# Nanobody recognition of a cytoplasmic protein from Desulfobacterales

Target, a Desulfobacterales cytoplasmic protein (possibly a single domain of it): MTANNDQDDIVIIPHNKLKPETLQALIEDFVGREGSDYGKVKFSFEEKMQQVRRKLRSGRAMITFDQKSQTCNIVSENDPRVKAALNPGK

Starting nanobody, numbered sequentially along its chain: QVQLVESGGGLVQPGRSLRLSCAASGYNTLLYRTAWYRQAPGKQRELVASIILSEITEYADSVKGRFTISRDNGKNTVYLQMNSLKPEDTAVYYCNVGKNEYWGQGTQVTVSS

Co-folded model of the target and the binder:
């Protein structure tokens, strides 16, 4: 059973459908908002960017469009709304 | 607080071009759906074009192929390039960001010989 996104509150946007420039801008915004450090290791800006890219490629993070707020975000695969969209009960 | 400033309207002859700008503050237009609407005298406001993530676009059938919506990451500004203008494009053009119901004062576009 495939989820029907026509009337859902959230739409998953495949990261590979975005132009590289757009994806880079979105990831830059996300990394810039997260702050500087991951635990004890200081990562460069580029290393943080690559970590987000890997999460997107592996499905551990998703790009979403929220139809109620009309906004986009990068969220974890563990977000309840993302989990519902990916696992619609079938 | 969202502030939206529309600009770029004017009087032009049919077949000419105009470029409208919507400069936004208080919101990041990369993350929010941004749209241009227009309202001609005696008509209801109608969607002209919308953009999400600088590249996911939607257009009214009456403007497809003539109008292009775009976004500039560096300026938090959304543009409407209007080519091959026709008298029926005459209207006040408004921009809208996200689900915010705020409408600026708009910018007049008049296409007349």
């Amino acid at each position: 059973m495939t989820a029907n996104n026509d009337q859902d509150d959230i739409v998953i946007i495949p990261h590979n459908k975005l132009k590289p420039e757009t994806l880079q801008a979105l990831i830059e915004d996300f990394v810039g908002r997260e702050g500087s450090d991951y635990g004890k290791v200081k990562f460069s800006f580029e290393e943080k960017m690559q970590q987000v890219r890997r999460k997107l490629r592996s499905g551990r993070a998703m790009i979403t469009f929220d139809q109620k707020s009309q906004t986009c975000n990068i969220v974890s695969e563990n977000d309840p709304r993302v989990k519902a969209a990916l696992n619609p009960g079938k | 607080q969202v502030q939206l400033v529309e600009s770029g309207g004017g009087l032009v002859q049919p077949g000419r071009s105009l470029r409208l700008s919507c400069a936004a503050s208080g919101y990041n237009t990369l993350l929010y759906r941004t749209a241009w609407y227009r309202q001609a005298p005696g008509k209801q406001r109608e969607l002209v074009a919308s953009i999400i993530l600088s590249e996911i676009t939607e257009y009214a059938d009456s403007v497809k192929g003539r109008f292009t919506i775009s976004r500039d990451n560096g300026k938090n500004t959304v543009y409407l390039q209007m080519n091959s203008l026709k008298p029926e494009d005459t209207a006040v053009y408004y921009c809208n960001v996200g689900k915010n119901e705020y409408w600026g004062q708009g910018t007049q576009v008049t296409v007349s010989s």

All structures and outcomes described here came from computational prediction, and none was measured in an experiment.

## 1. Position 28

With glutamine in place of Asn28 in the nanobody's CDR1, computed binding went up. Asparagine had hydrogen-bonded to Asp29 on a target helix, whereas the longer glutamine made a backbone hydrogen bond with target Arg33. Binder Leu31 also gained packing against target Cys72, and binder Lys99 a main-chain hydrogen bond with target Ser69, so the benefit may have been indirect. This design became the current lead.

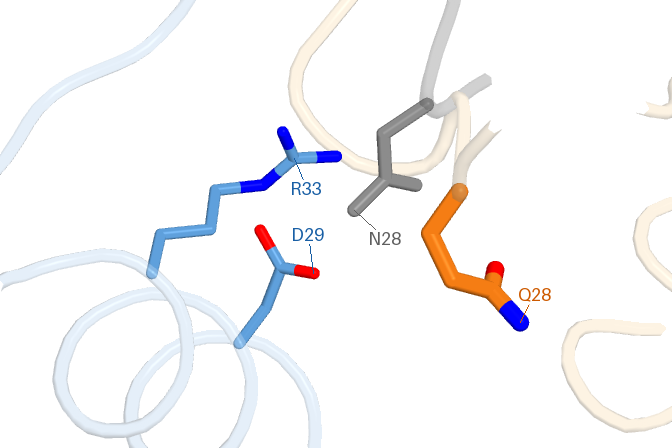
Glutamine in place of Asn28 near target Asp29 and Arg33, with the old side chain gray, the new one orange and target residues blue. Throughout, dashed lines are the polar contacts of just the one model drawn; some don't hold up in repeat predictions, and the text doesn't count them.

## 2. Position 30

Isoleucine in place of Leu30 in CDR1 gave a design predicted to bind more weakly than the current lead. The new side chain kept leucine's contact with target Ala25 and added Asp29, while binder Leu53 gained target Ile13. These contacts did not explain the decline, and the substitution was dropped.

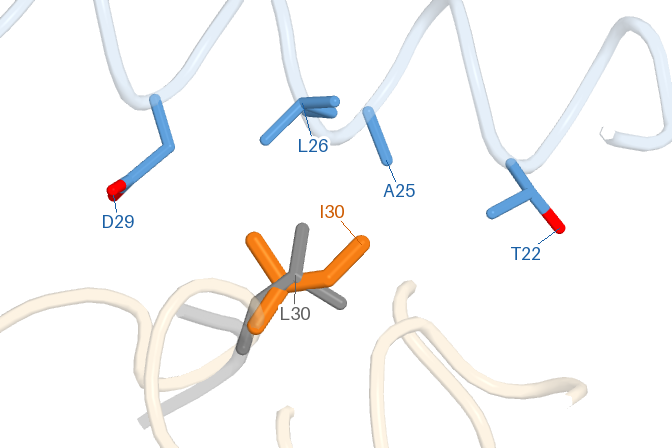
Isoleucine in place of Leu30, beside target Ala25, Leu26 and Asp29.

## 3. Positions 31, 54 and 99

Isoleucine in place of Leu31, lysine in place of Ser54 and leucine in place of Lys99 sent computed binding sharply down. No reliable pose emerged. In the current lead, Leu31 had rested against target Leu26, Asp29 and Cys72, Ser54 in CDR2 had grazed target Thr22, and Lys99 in CDR3 had lain along target Lys68 and Ser69. Any of the substitutions could have been responsible, and none was kept.

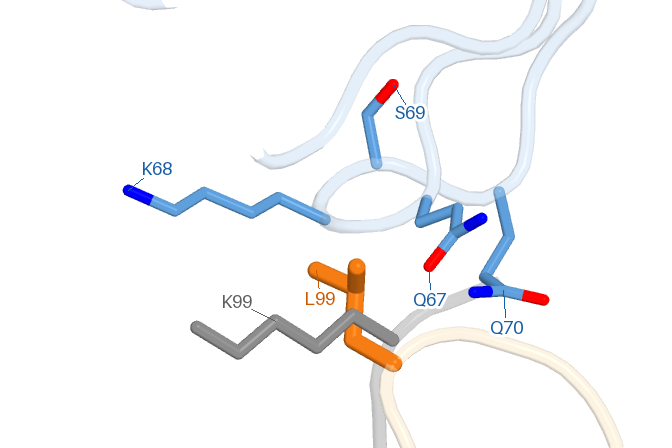
Leucine in place of Lys99, with target Lys68, Ser69 and Gln70.

## 4. Positions 28, 31 and 55

The next design carried asparagine in place of Gln28, tryptophan in place of Leu31 and methionine in place of Glu55, and it was predicted to bind more tightly. Tryptophan kept the main-chain hydrogen bond to target Cys72 and spread across Leu26 and Phe30 on the helix and Cys72, Asn73 and Ile74 on a strand. It also hydrogen-bonded to target Asp29. An indole suits such a site, offering a broad nonpolar face and an NH donor.

In CDR2, methionine gave up glutamate's hydrogen bonds to target Lys19 and Thr22 and lay against Lys17 and Leu18. The restored Asn28 rested on target Asp29. Tryptophan's wider reach was a plausible source of the gain, though it was not tested alone. All three substitutions entered the current lead.

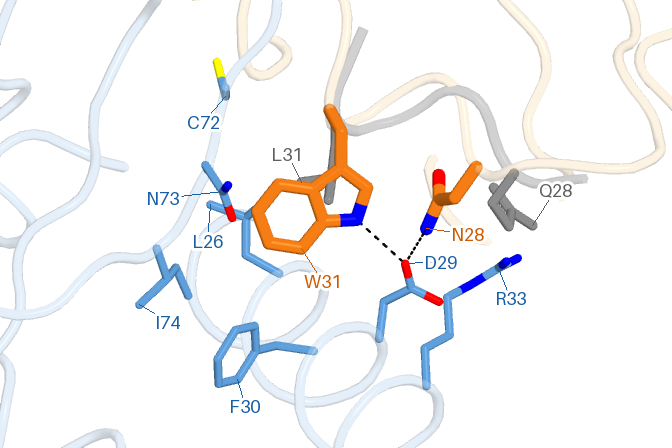
Tryptophan in place of Leu31 and asparagine in place of Gln28, with target Leu26, Asp29, Phe30, Cys72 and Ile74.

## 5. Positions 29, 30 and 34

Computed binding went up with leucine in place of Thr29, isoleucine in place of Leu30 and valine in place of Thr34. Binder positions 29 and 34 made no lasting target contact before or after, and Ile30 touched target Ala25 and Leu26 just as leucine had. The gains lay elsewhere: Trp31 packed against target Asp29, Leu53 reached target Thr22, and Ser54 hydrogen-bonded to the backbone of target Lys19.

The substitutions may have adjusted how the loops sat. Since Ile30 alone had lowered computed binding in design 2, its effect either depended on its neighbours or was outweighed here. This design became the current lead.

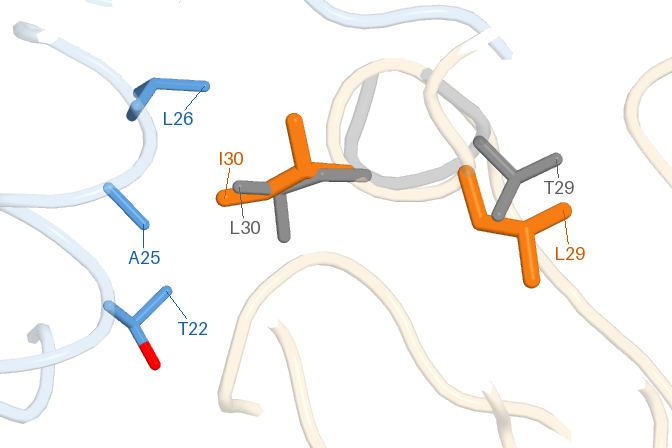
Isoleucine in place of Leu30 and leucine in place of Thr29, near target Thr22, Ala25 and Leu26.

## 6. Positions 52, 98 and 99

A design with threonine in place of Ile52, aspartate in place of Gly98 and valine in place of Lys99 was predicted to bind far more weakly. It could not be placed confidently on the target. Ile52 had covered target Phe65, while Gly98 had skimmed Ser69 and Gln70 and Lys99 had packed against them. A smaller, more polar residue beside the phenyl ring, or a charge where glycine had been, might have been costly. The current lead stood.

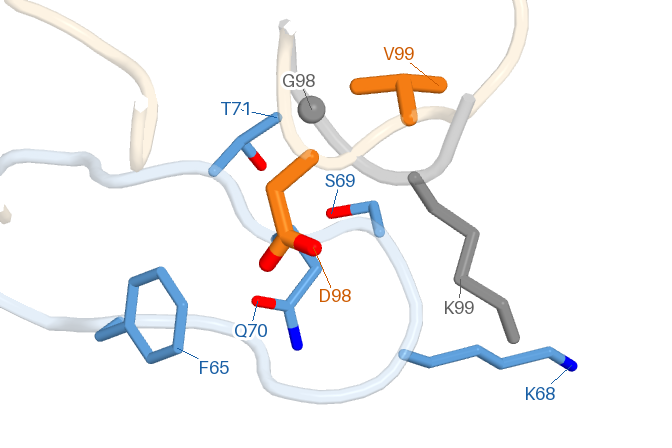
Valine in place of Lys99 and aspartate in place of Gly98, laid onto the earlier design's pose near target Ser69 and Gln70.

## 7. Positions 30, 31 and 52

Phenylalanine in place of Ile30, leucine in place of Trp31 and leucine in place of Ile52 drove computed binding steeply down. Without a dependable pose, the new contacts were unknown. The old residues had covered target Ala25 and Leu26, the surface between helix and strand, and Phe65, respectively. All the replacements were hydrophobic, suggesting that nonpolar character alone was insufficient. None was retained.

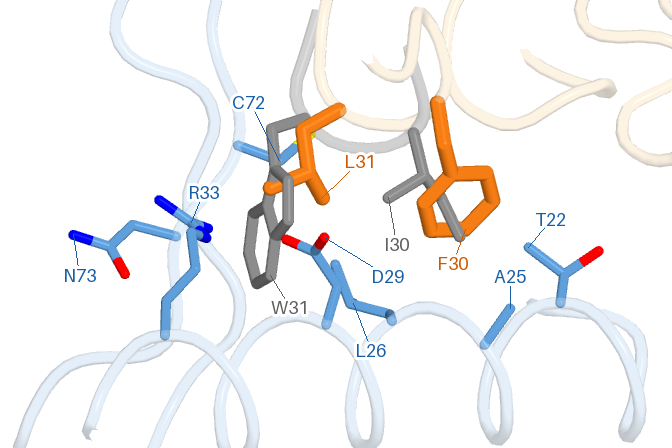
Leucine in place of Trp31 and phenylalanine in place of Ile30, with target Ala25, Leu26, Asp29 and Cys72.

## 8. Positions 31, 32 and 33

With tyrosine in place of Trp31, tryptophan in place of Tyr32 and lysine in place of Arg33, the nanobody was predicted to bind much more weakly. Tyrosine hydrogen-bonded to target Asp29 and Arg33 but lost tryptophan's packing on Phe30 and the strand. Trp32 lay on target Thr71, as its predecessor had.

Lys33 retained packing on target Phe65 and Gln70 and the main-chain bond to Gln70, but lacked arginine's additional hydrogen bond to that residue. Binder Lys99 also lost its hold on target Ser69 and Gln70. Chemically similar residues apparently could not reproduce the fit, and the design was set aside.

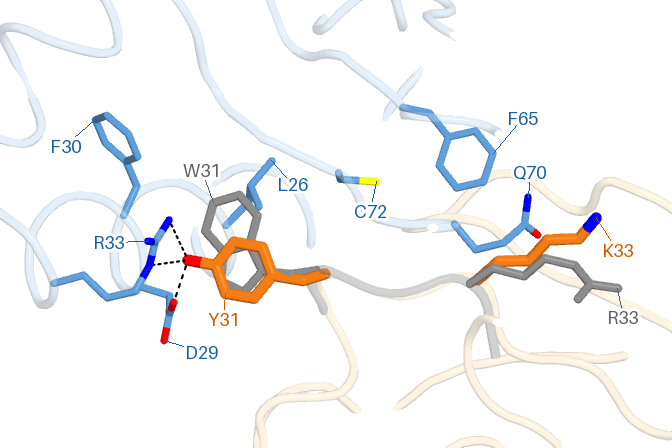
Tyrosine in place of Trp31 and lysine in place of binder Arg33, with target Asp29, Phe30, Phe65 and Gln70.

## 9. Positions 30, 31 and 55

Leucine in place of Ile30, leucine in place of Trp31 and glutamate in place of Met55 restored three starting residues, and computed binding fell a long way. Position 30 kept its contacts. Leu31 held only target Asp29 and the main-chain bond to Cys72. Glu55 hydrogen-bonded to the backbone of target Lys19 but lost methionine's contact with Ile13, and binder Leu53 left target Leu26. Reduced nonpolar coverage probably outweighed the new bond, and the current lead was unchanged.

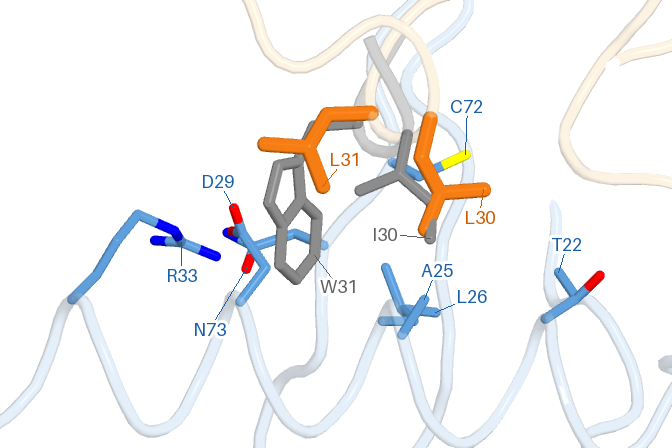
Leucine in place of both Trp31 and Ile30, near target Ala25, Leu26, Asp29 and Cys72.

## 10. Positions 28, 33 and 54

Computed binding dropped markedly with phenylalanine in place of Asn28, lysine in place of Arg33 and proline in place of Ser54. Each position lost a hydrogen bond, to target Asp29, Gln70 and the Lys19 backbone, respectively, while keeping some packing. Phenylalanine has no side-chain donor, lysine lacks arginine's guanidinium group, and proline has neither a hydroxyl nor a backbone NH. Trp31 was still present, so it evidently could not carry the interface alone. The substitutions were discarded.

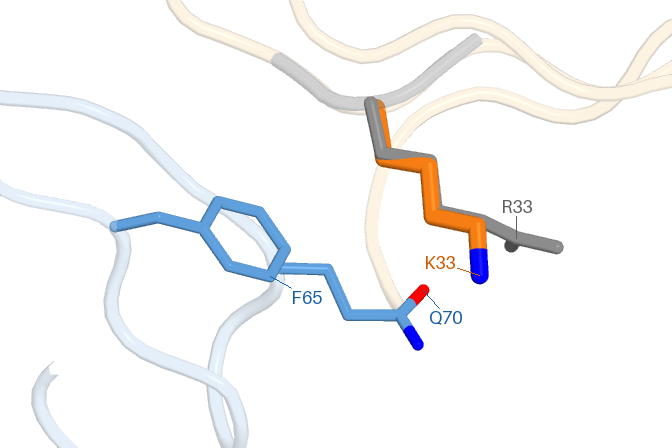
Lysine in place of binder Arg33, beside target Phe65 and Gln70.

## 11. Positions 31, 98 and 99

Leucine in place of Trp31, glutamate in place of Gly98 and leucine in place of Lys99 left the nanobody predicted to bind far more weakly. Its pose was uncertain. The substitutions removed the indole and altered the CDR3 residues facing target Ser69 and Gln70, a polar loop and strand segment that may be ill suited to leucine. Their effects could not be separated, and the current lead remained.

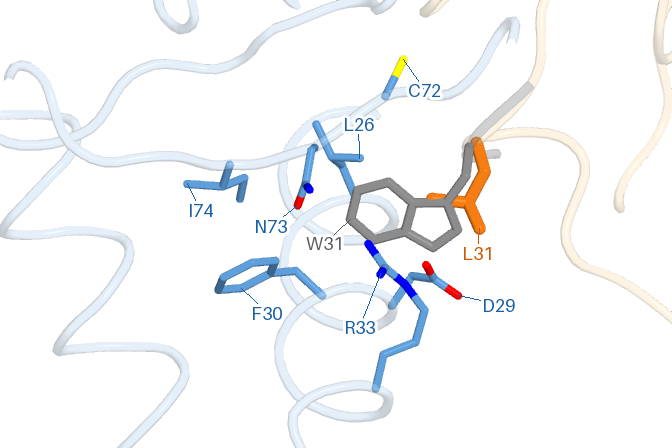
Leucine in place of Trp31, with target Leu26, Phe30, Cys72 and Ile74.

## 12. Positions 30, 31 and 55

For phenylalanine in place of Ile30, leucine in place of Trp31 and glutamate in place of Met55, computed binding was again far below the current lead's. Phe30 added contact with target Asp29, but Leu31 touched only Cys72. Glu55 regained hydrogen bonds to target Lys19 and Thr22, while binder Ser54 lost its bond to Lys19 and both position 55 and Leu53 lost target Ile13. A ring at the neighbouring position seemed no replacement for the indole, and nothing was carried forward.

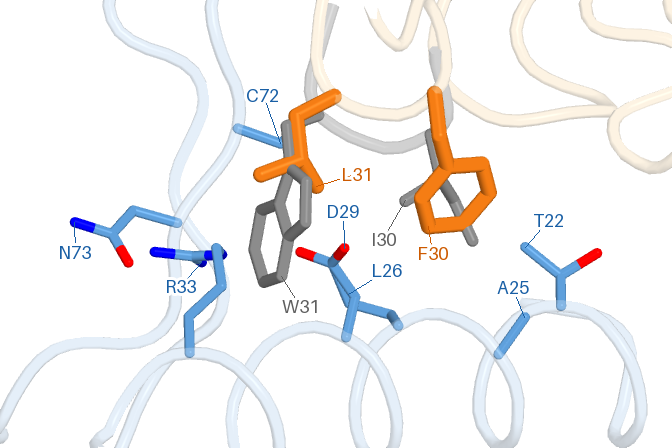
Leucine in place of Trp31 and phenylalanine in place of Ile30, beside target Ala25, Leu26, Asp29 and Cys72.

## 13. Positions 31, 52 and 55

The design combining leucine in place of Trp31, leucine in place of Ile52 and glutamate in place of Met55 was predicted to bind much more weakly. Leu52 kept target Phe65 and added Cys72. Leu31, however, packed only against target Asp29 and Arg33, and Glu55 exchanged Ile13 and Leu18 for Lys19. As in designs 9 and 12, the decline accompanied thinner coverage of the target's hydrophobic residues. The current lead stayed.

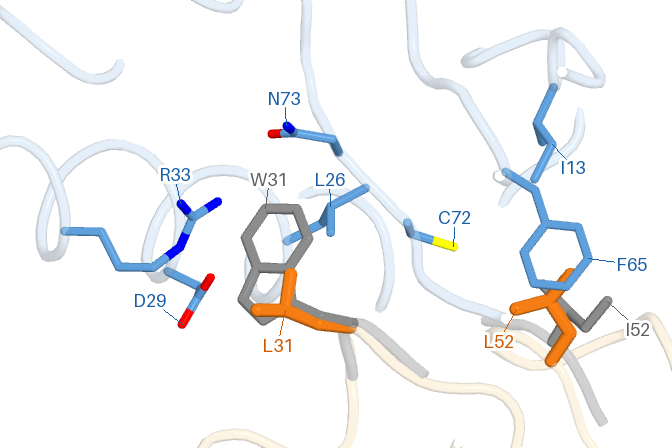
Leucine in place of both Trp31 and Ile52, with target Asp29, Arg33, Phe65 and Cys72.

## 14. Positions 28, 31 and 32

Arginine in place of Asn28, lysine in place of Trp31 and asparagine in place of Tyr32 brought computed binding down. Despite its opposite charge, Arg28 only brushed target Asp29, losing asparagine's hydrogen bond. Lys31 kept its hold on target Cys72 but put a positive charge near target Arg33, and Asn32 scarcely reached target Thr71. The contacts did not show why this decline was milder than with other replacements of Trp31. The design was not adopted.

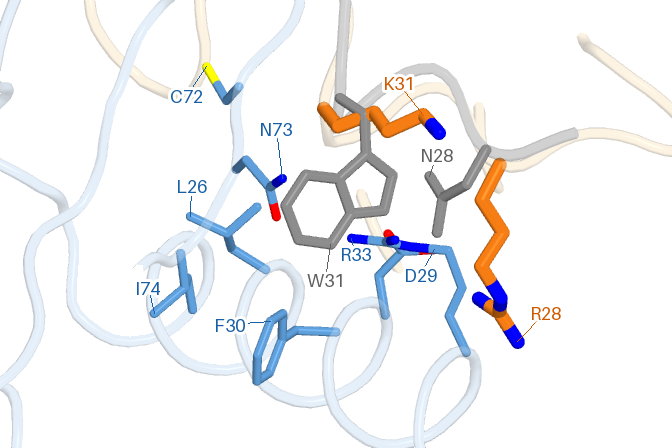
Lysine in place of Trp31 and arginine in place of Asn28, near target Asp29, Arg33 and Cys72.

## 15. Positions 30, 33 and 53

With threonine in place of Ile30, asparagine in place of Arg33 and valine in place of Leu53, computed binding went down heavily. No trustworthy pose resulted. Leu53 had nestled among target Ile13, Leu18, Thr22, Leu26 and Cys72, and binder Arg33 had stretched across target Phe65 and Gln70. Every replacement was smaller and may have fallen short of its partners. The current lead was kept.

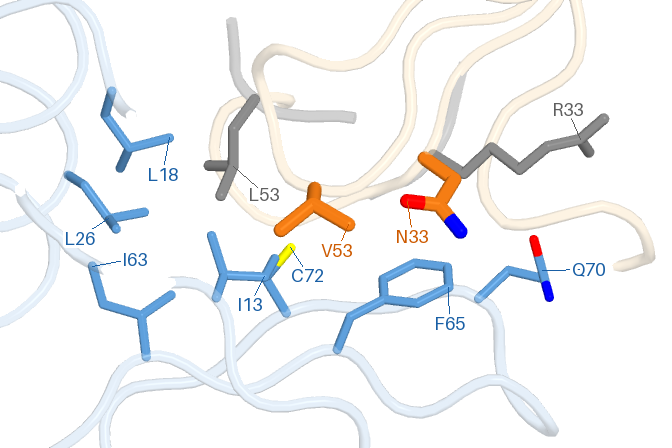
Valine in place of Leu53 and asparagine in place of binder Arg33, laid onto the earlier design's pose near target Ile13, Leu18, Phe65 and Gln70.

## 16. Positions 31, 32 and 53

Glutamine in place of Trp31, histidine in place of Tyr32 and serine in place of Leu53 produced a design predicted to bind far more weakly. It too lacked a convincing pose. Trp31 and Leu53 had both packed on target Leu26 and Cys72, and Tyr32 on Thr71. Smaller polar residues would probably cover this largely nonpolar surface poorly. None was taken forward.

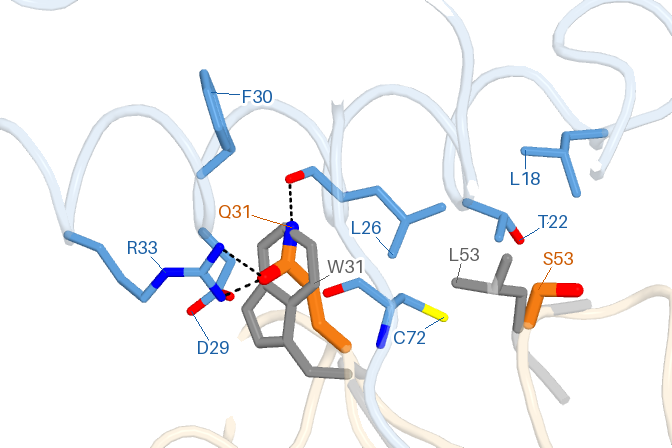
Glutamine in place of Trp31 and serine in place of Leu53, with target Leu18, Leu26, Phe30 and Cys72.

## 17. Positions 52, 53 and 54

A large fall in computed binding followed phenylalanine in place of Ile52, isoleucine in place of Leu53 and aspartate in place of Ser54. Phe52 added target Ile13 and Cys72 to Phe65, but Ile53 retained only target Leu18 and Cys72. Asp54 hydrogen-bonded to target Thr22 instead of the Lys19 backbone, and the binder's framework Asn73 lost its own bond to Thr22. Isoleucine branches closer to the backbone than leucine and may have fitted less deeply, or been crowded by Phe52. The current lead held.

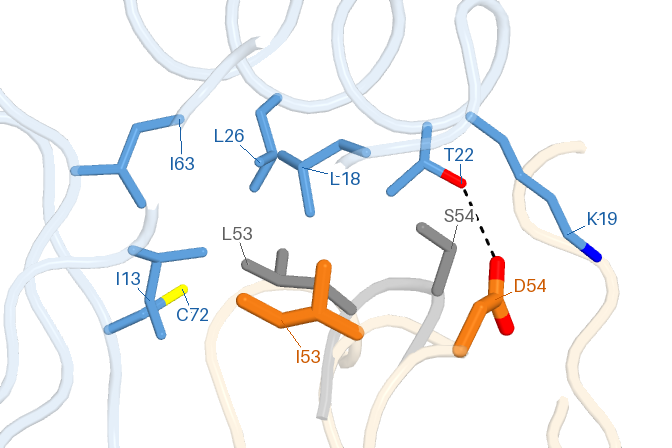
Isoleucine in place of Leu53 and aspartate in place of Ser54, with target Leu18, Lys19, Thr22, Leu26 and Cys72.

## 18. Position 32

Glutamine in place of Tyr32 was predicted to make the nanobody bind more weakly. Both residues lay against target Thr71, but with glutamine, binder Trp31 lost packing on target Asp29 and binder Leu53 lost target Thr22. The tyrosine ring may therefore have helped seat the neighbouring side chains. Tyr32 was retained.

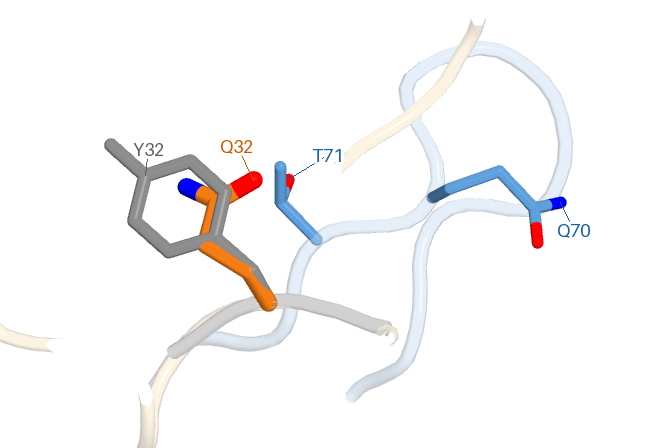
Glutamine in place of Tyr32, beside target Gln70 and Thr71.

## What the target wants from a binder

Design 5 was the best overall and was predicted to bind far more tightly than the starting nanobody, with a confidently modelled interface. It differed from the start by Leu29, Ile30, Trp31, Val34 and Met55.

Final sequence: QVQLVESGGGLVQPGRSLRLSCAASGYNLIWYRVAWYRQAPGKQRELVASIILSMITEYADSVKGRFTISRDNGKNTVYLQMNSLKPEDTAVYYCNVGKNEYWGQGTQVTVSS

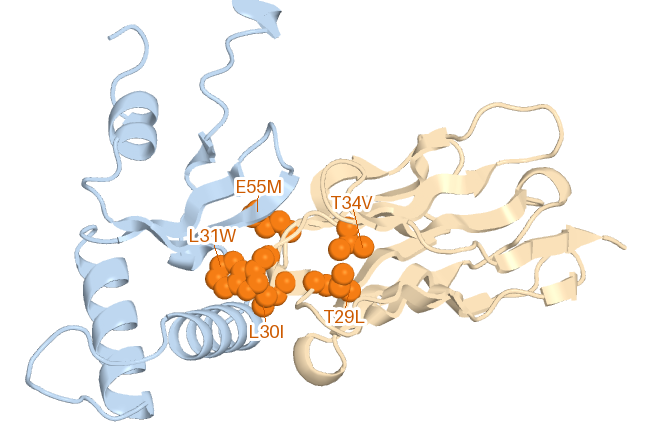
The final complex, with the target pale blue, the binder pale orange and the side chains that differ from the start as orange spheres.

The predictions favored a hydrophobic centre built from CDR1 and CDR2. Tryptophan at binder position 31 spanned target Leu26, Phe30 and the Cys72–Ile74 strand while hydrogen-bonding to Asp29. Leucine at 53 filled the patch around target Ile13, Leu18 and Leu26, flanked by isoleucine at 52 on Phe65 and methionine at 55 on Ile13 and Leu18. Position 30 carried an aliphatic side chain against target Ala25 and Leu26, with no consistent preference for isoleucine over leucine.

Around this centre, the predictions favored tyrosine at 32 over target Thr71, arginine at 33 against Phe65 and Gln70, and serine at 54 beside the Lys19 backbone. Position 28 accommodated an amide side chain. Main-chain hydrogen bonds from binder positions 31, 33 and 99 held target Cys72, Gln70 and Ser69.

The predictions argued against smaller residues at 31, smaller or β-branched ones at 53, lysine at 33, glutamine at 32, and acidic residues at 98 or aliphatic ones at 99. Apart from glutamine at 32, these were tested only in combination, so the evidence against each individually remained tentative.